The binder, a nanobody, covered a patch of strands, loops and a short helical stretch on a DUF1353 domain-containing protein. This surface mixed aromatic and aliphatic side chains with acidic and polar ones.

Target sequence: MTIVGSFDNDVGIIYDEALSKAKDKDLWHTDDTFTFFIGEVIDQKYVTVPKGFITDGATVPRLLWGIFPPWGVYGQAAVMHDYLCTTLALTRNGDNPVLRISQDEVDLIFEKAMKVLGTPWWKRKIMYWAVHLYHSL

Starting nanobody: QVQLQESGGGLVQAGGSLRLSCAASGSLSGSNTMTWYRQAPGKQREWVATMFSNGRLQYASSVEGRFTLSRDNAKNTVYLQMNSLKPEDTAVYYCNLLHEGDTYWGQGTQVTVSS

A model of the two together, with the target as the first chain:
């Protein structure tokens, strides 16, 4: 059995009314901390998204919101992707050395995370290519 | 700050059983994932089993069916029940905690399985 990855926790993505009003744009935050392990746990290659991470949902292109809910089954993967786009880094072995990764790798990790969450093949490909083409501009 | 204490290691004959404990100090609110690793002399560290924060369990194929994870939330302790032990299970067993993005290691407990 090949393990693509694992989420360690299930989290909510909560609309932040106060901050949204203050910034005059739609903003959400995570209600708990979660970690996505890439591959098998022994590889100790992972990203941790902290509780309270603020996101505007940029990972799911807004033109697709009419077809895909912004926080559907793939919502946790989208939040992780948004976080990784700002850091371009993974944690390995629990040590301080940060593993630098490219935007292309972030987008591929996004597809893997969607697969782990049970996102259908065609949705994963559409979402992957949407974010990949956006970052290629 | 979180500290981990492993216990329950020792010497046992092949076919026997041991139960390892990994107790975490303090309150562990939030996300936590506890993993057992082992390392025999001269070998690389080997993953044994993981209990994810949401309660899902994974086992290495070499121990599946023989080792069982359980948790006592009141004591902040994860247990590894090791049955049908073999000499190749001989190693120092380490507990690892991933809590809120930070990792913590215990000092290890020796398990020796004699033939």
């Amino acid at each position: 059995m090949t393990i693509v990855g694992s989420f360690d926790n299930d989290v909510g993505i909560i609309y932040d009314e106060a901050l949204s009003k203050a910034k005059d744009k739609d903003l959400w935050h995570t209600d708990d901390t979660f970690t996505f392990f890439i591959g098998e746990v022994i590889d100790q290659k992972y990203v941790t998204v902290p509780k309270g991470f603020i996101t505007d949902g940029a990972t799911v292109p807004r033109l697709l919101w009419g077809i895909f809910p912004p926080w559907g089954v793939y919502g946790q993967a989208a939040v992780m992707h948004d976080y990784l786009c700002t850091t371009l880094a993974l944690t390995r072995n629990g040590d301080n050395p940060v593993l630098r990764i490219s935007q292309d790798e972030v987008d591929l990790i996004f597809e893997k995370a969607m697969k782990v969450l049970g996102t259908p093949w065609w949705k994963r490909k559409i979402m992957y290519w949407a974010v990949h083409l956006y970052h290629s501009l | 700050q979180v500290q981990l204490q492993e216990s329950g290691g020792g010497l046992v004959q092949a076919g026997g059983s041991l139960r390892l404990s990994c107790a975490a100090s303090g309150s562990l609110s939030g996300s936590n994932t506890m993993t057992w690793y082992r390392q025999a002399p001269g070998k690389q560290r080997e993953w044994v089993a993981t209990m994810f924060s949401n309660g899902r369990l994974q086992y290495a194929s070499s121990v599946e069916g023989r080792f069982t994870l359980s948790r006592d939330n009141a004591k902040n302790t994860v247990y590894l029940q090791m049955n049908s032990l073999k000499p190749e299970d001989t190693a120092v067993y380490y507990c690892n905690l991933l809590h809120e993005g930070d990792t913590y290691w215990g000092q290890g407990t020796q398990v020796t399985v004699s033939s």

All structures and outcomes described here came from computation, and none was measured in an experiment. Residues are numbered sequentially along each chain, not by an antibody scheme. Those marked "target" belong to the target, and all others to the binder. Each variant was made from, and compared with, the parent, meaning the best design up to that point.

## Variant 1: positions 31 and 54

The substitutions were S31->R in CDR1 and N54->L in CDR2. S31 had hydrogen-bonded to target D8 and the backbone of target T33, while N54 had made a backbone-to-backbone hydrogen bond with target D8. Predicted affinity was lower, and the variant could not be placed reliably on the target. Replacing two small polar residues with larger ones may have disturbed the bonding around target D8.

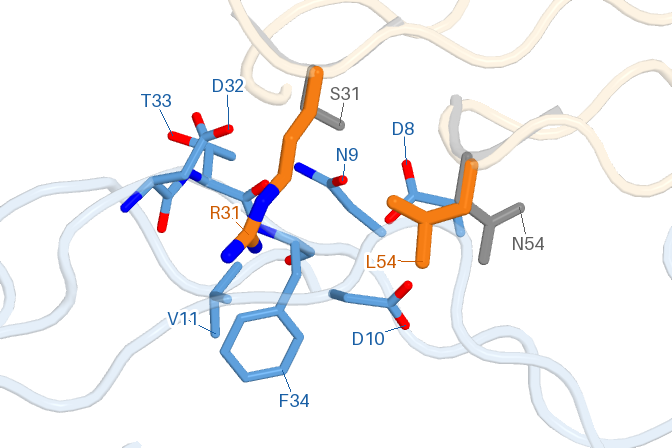
S31->R and N54->L overlaid on the parent's pose near target D8, N9 and T33, with old side chains gray, new ones orange and target residues blue. Dashes in these pictures mark polar contacts in a single prediction; only those that persist from model to model count as bonds in the text.

## Variant 2: positions 52 and 100

F52->H was paired with E100->I. In CDR2, F52 had rested against target S6, D8, F37 and V41. In CDR3, E100 had hydrogen-bonded to target T33, close to the like charge of target D32. Computed binding went down sharply, with no dependable pose. Histidine is smaller and more polar than phenylalanine and probably suited the partly hydrophobic patch less well, though isoleucine also gave up a hydrogen bond.

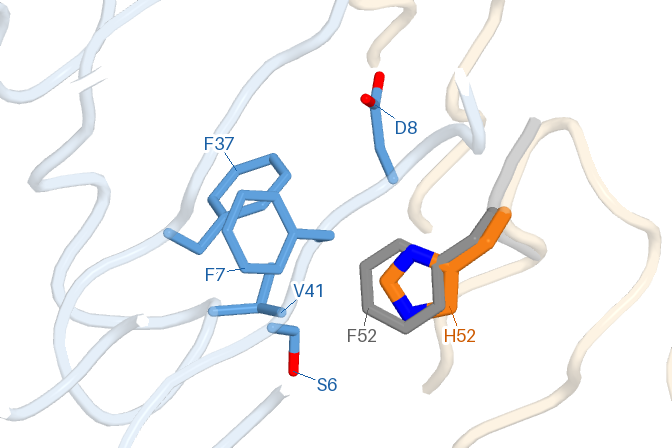
F52->H overlaid on the parent's pose beside target S6, D8, F37 and V41.

## Variant 3: positions 33 and 101

Next came T33->F in CDR1 and G101->E in CDR3. The binder's T33 had hydrogen-bonded to target D8, and G101 had only grazed target Y46 and T48. Predicted affinity decreased greatly, and the binding geometry became uncertain. Phenylalanine has no hydroxyl to offer an aspartate, and replacing glycine may have restricted the loop.

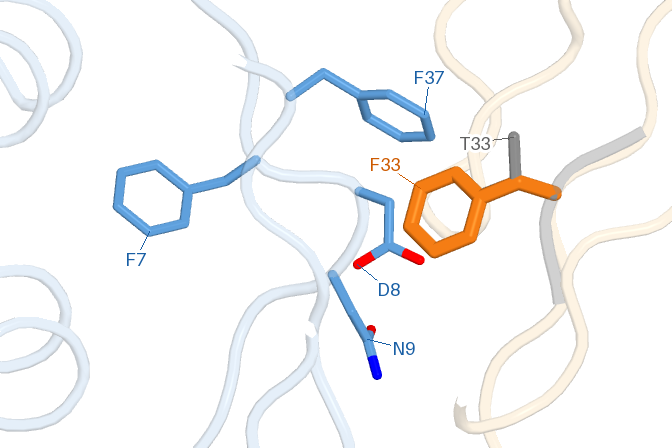
T33->F overlaid on the parent's pose near target D8 and F37.

## Variant 4: positions 31 and 52

S31->N and F52->W changed the serine bonded to target D8 and T33 and the ring lying on target F37 and V41. The pair was expected to hurt binding badly, and no reliable complex emerged. Both substitutions kept the general chemistry but added bulk, which suggested limited room at one site or both.

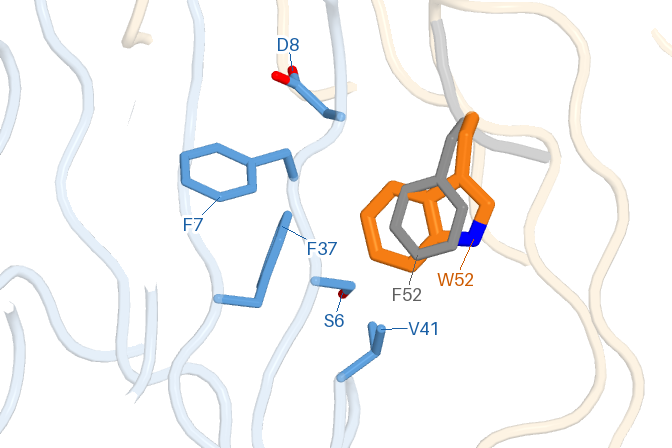
F52->W with target S6, D8, F37 and V41.

## Variant 5: positions 99 and 103

CDR3 received H99->R and T103->D. H99 had lacked a lasting target contact, whereas T103 had leaned on target G94. Computed binding fell steeply, leaving the pose unresolved. The new aspartate may have been repelled by target D95, next to G94, or arginine may have reshaped the loop.

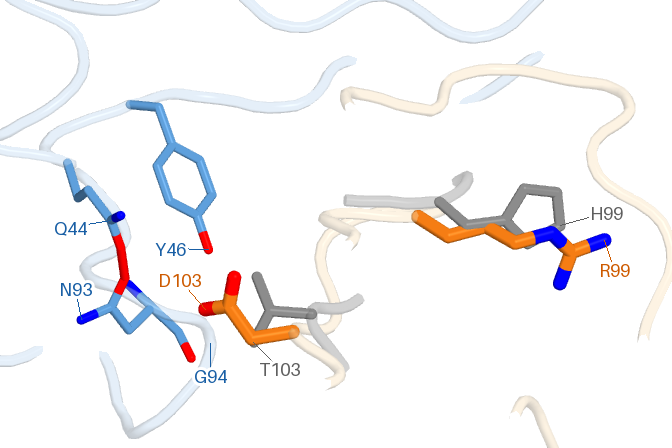
T103->D and H99->R with target Q44, Y46, N93 and G94.

## Variant 6: positions 53, 98 and 103

This variant combined S53->K, L98->I and T103->N. In CDR2, S53 had touched target N9 and shared a backbone hydrogen bond with target D8. In CDR3, L98 had packed against target T35, F37 and Y46, and T103 against target G94. Predicted affinity increased, and this became the parent.

K53 kept the backbone bond and added a salt bridge to target D32. I98 still met target F37 and Y46, N103 hydrogen-bonded to target Q44, and the G101 backbone bonded to target Y46. E100 no longer sat near target D32, while Q58 lost a bond to target S6. Better charge pairing plausibly contributed, but no substitution was tested alone.

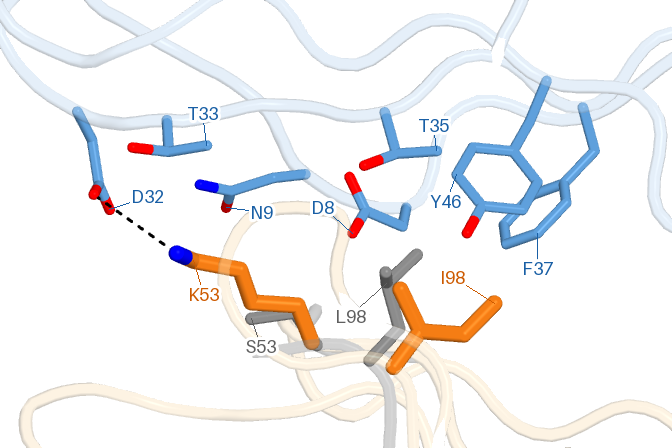
S53->K and L98->I with target D8, D32, F37 and Y46.

## Variant 7: positions 52, 100 and 103

F52->S, E100->G and N103->T replaced the ring on target F37 and V41 and the hydrogen-bonding partners of target T33 and Q44, respectively. Predicted affinity was much lower, and no trustworthy pose was found. Serine probably left the hydrophobic patch uncovered, and glycine may have loosened CDR3.

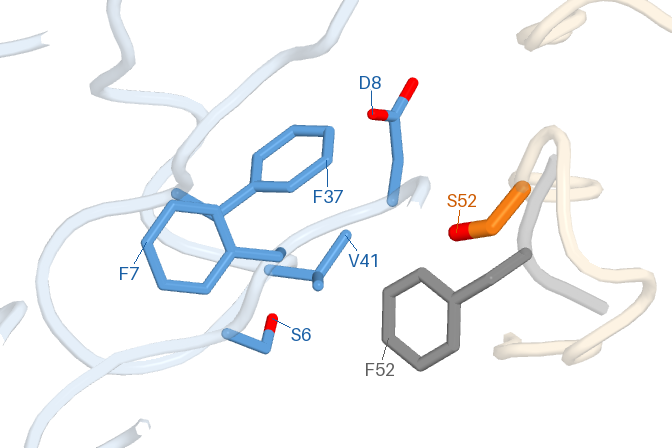
F52->S with target S6, D8, F37 and V41.

## Variant 8: positions 53 and 98

The substitutions were K53->Q and I98->V. K53 had contacted target D8 and N9 and paired with target D32, while I98 had lain against target F37 and Y46. Computed binding went up, so both were carried forward.

Q53 retained the backbone bond to target D8 without the salt bridge, and V98 reached the same two rings. S31 picked up a bond to target D8 and packing against target T33 and F34. The smaller valine may have let the binder settle better, and the salt bridge appeared dispensable.

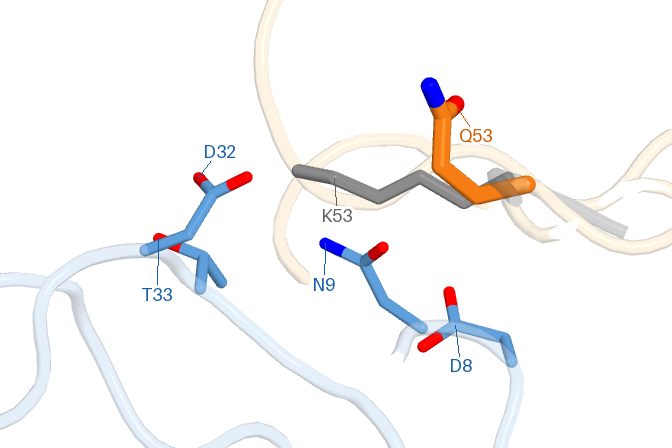
K53->Q with target D8, N9, D32 and T33.

## Variant 9: positions 54 and 102

N54->R was made with D102->I in CDR3. In this parent, N54 had bonded to the backbone of target D8, hydrogen-bonded to target D10 and touched target N9. D102 had merely brushed target Y46. Predicted affinity dropped substantially.

R54 formed a salt bridge with target D10, but its backbone bond to target D8 disappeared, as did the bond from the binder's T33 to that aspartate. I102 remained peripheral. The new charge pair probably could not repay the disruption around target D8.

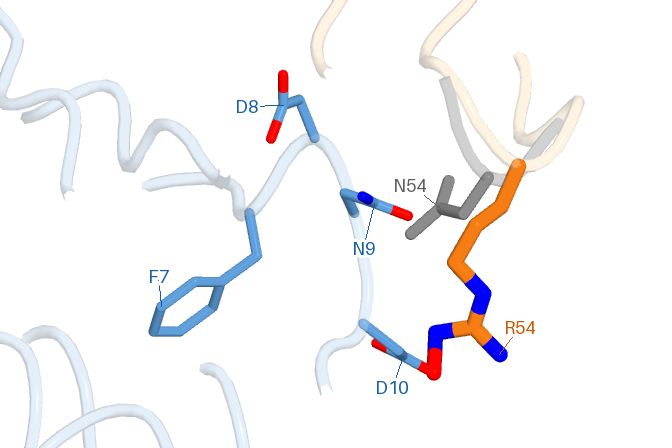
N54->R with target D8, N9 and D10.

## Variant 10: positions 30, 32 and 101

This variant carried G30->S and N32->W in CDR1, plus G101->N. G30 had lightly touched target N9 and D32, N32 had skimmed target D8, and the G101 backbone had bonded to target Y46. Together they were expected to hurt binding severely, and the binder's placement was uncertain. Glycine allows backbone angles that other residues resist, so losing two while adding a bulky tryptophan may have distorted the loops.

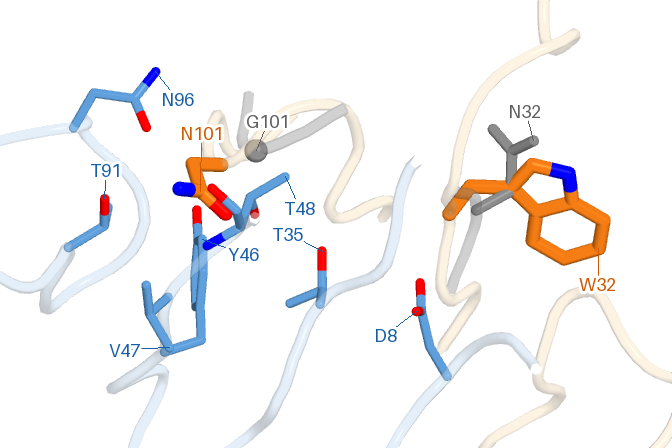
G101->N and N32->W overlaid on the parent's pose near target D8, Y46 and T48.

## Variant 11: positions 53 and 98

Q53->E and V98->I altered the residue beside target D8 and N9 and the one against target F37 and Y46. Predicted affinity decreased. Both new residues kept those contacts, so the contacts offered little explanation. Glutamate may have been unwelcome near acidic target D8 and D32. The result also agreed with variant 8 in favoring designs with valine, although position 53 changed both times.

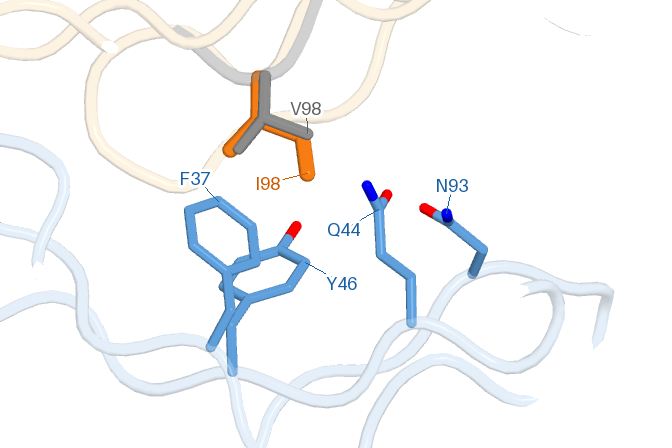
V98->I with target F37 and Y46.

## Variant 12: positions 54 and 58

CDR2 received N54->K and Q58->L. N54 had bonded to target D8 and D10, and Q58, in this parent, to target S6. Computed binding went down a long way.

K54 kept the backbone bond and formed a salt bridge with target D10, while L58 found no stable partner. The N32 backbone gained a bond to target D8, but the binder's T33 lost its own. As in variant 9, a long basic residue at 54 may have unsettled that network.

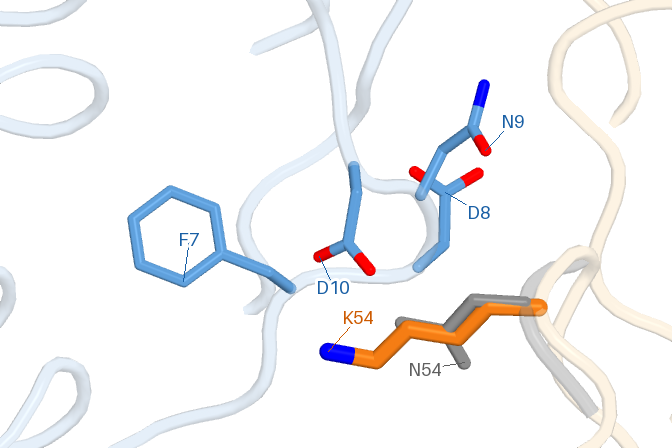
N54->K with target D8, N9 and D10.

## Variant 13: positions 33, 52 and 100

T33->I, F52->K and E100->N came together. The binder's T33 had bonded to target D8 and, like F52, packed against target F37. E100 had bonded to target T33. Predicted affinity was far lower, and no convincing pose remained. Removing a hydroxyl beside the aspartate and putting a charge on the hydrophobic patch were both plausible causes.

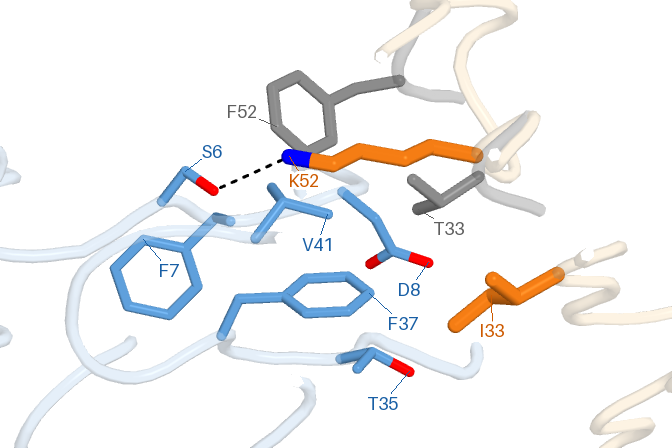
F52->K and T33->I with target D8, F37 and V41.

## Variant 14: positions 54 and 96

N54->L was paired with N96->S at the base of CDR3. N54 had bonded to target D8 and D10, and N96 to target Q44. Computed binding decreased markedly, without a reliable pose. Leucine cannot make asparagine's side-chain hydrogen bonds, and serine may have been too short to reach target Q44.

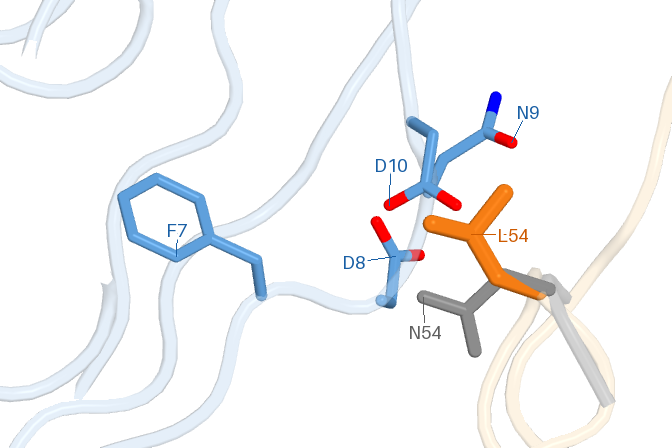
N54->L overlaid on the parent's pose near target D8, N9 and D10.

## Variant 15: positions 35 and 56

The substitutions were T35->S in CDR1 and R56->M in CDR2. In the parent, the binder's T35 had only grazed target V41, and R56 target F7. Predicted affinity fell heavily.

Both replacements also made only glancing contact. However, N54 lost its contacts with target N9 and D10, and framework Y37 lost its packing on target I42. The replaced residues may have supported their neighbors, so sparse contact did not make them safe to change.

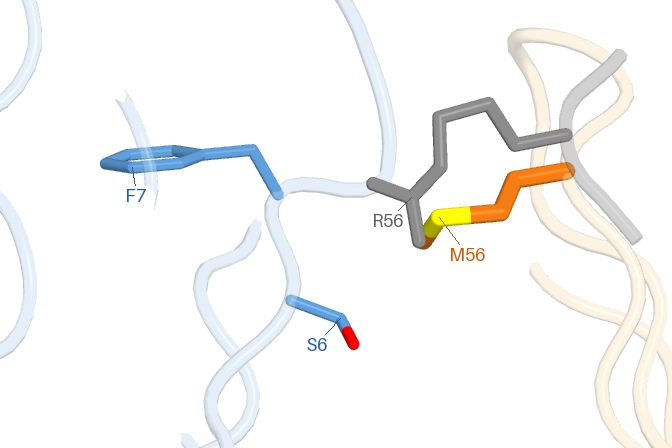
R56->M with target S6 and F7.

## Variant 16: positions 53 and 58

Q53->K was combined with Q58->F. Q53 had touched target N9 and bonded to the backbone of target D8, and Q58 had bonded to target S6. Predicted affinity was higher, and both substitutions were kept.

The pose shifted. K53 traded the backbone bond for a salt bridge to target D32, and F58 packed on target V41. Framework Y37 gained contacts with target Q44, N93 and G94, while S31 lost those with target D8, T33 and F34. The ring may have reached a surface that leucine had missed, but its effect could not be separated from the lysine's.

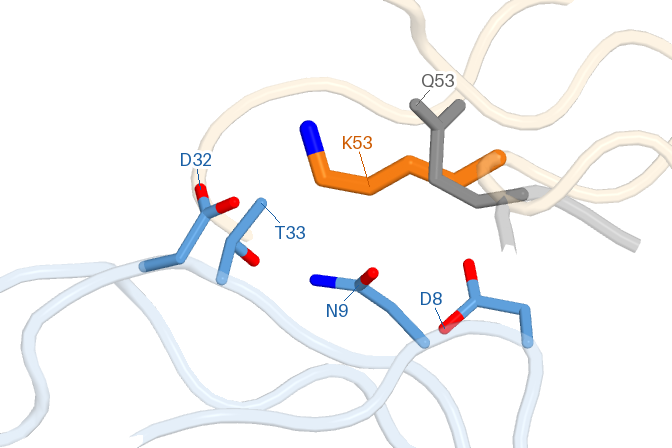
Q53->K with target D8, N9, D32 and T33.

## What the predictions favored

Variant 16 was the best design overall, with a confidently modelled interface and much higher predicted affinity than the start. Its net substitutions were S53->K, Q58->F, L98->V and T103->N.

Final nanobody: QVQLQESGGGLVQAGGSLRLSCAASGSLSGSNTMTWYRQAPGKQREWVATMFKNGRLFYASSVEGRFTLSRDNAKNTVYLQMNSLKPEDTAVYYCNLVHEGDNYWGQGTQVTVSS

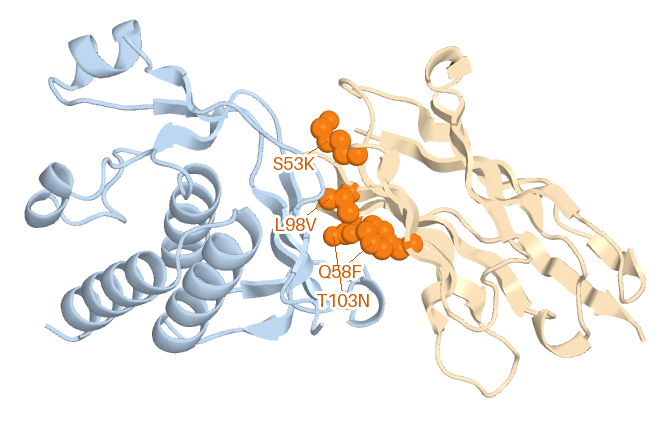
The final complex, with the target pale blue, the binder pale orange and side chains that differ from the start as orange spheres.

Because substitutions always came in groups, preferences at single positions remained inferences. Around target D8, the predictions favored compact polar residues, namely the binder's T33 and N54. Position 53 accommodated glutamine or a lysine that reached target D32.

Over target F37, V41 and I42, they favored aromatic cover from F52, F58 and framework W47, with a small hydrophobic V98 beside target Y46. Hydrogen bonds completed the interface: Y37 and T50 to target Q44, N103 to target Y46, and Y37 and W105 to the backbone of target G94. Framework R45 added a salt bridge to target D95.

The predictions argued against replacing F52, the binder's T33 or G101, enlarging S31, and adding acidic residues at 53 or 103. They also disfavored leucine at 54, or trading that asparagine for a salt bridge to target D10.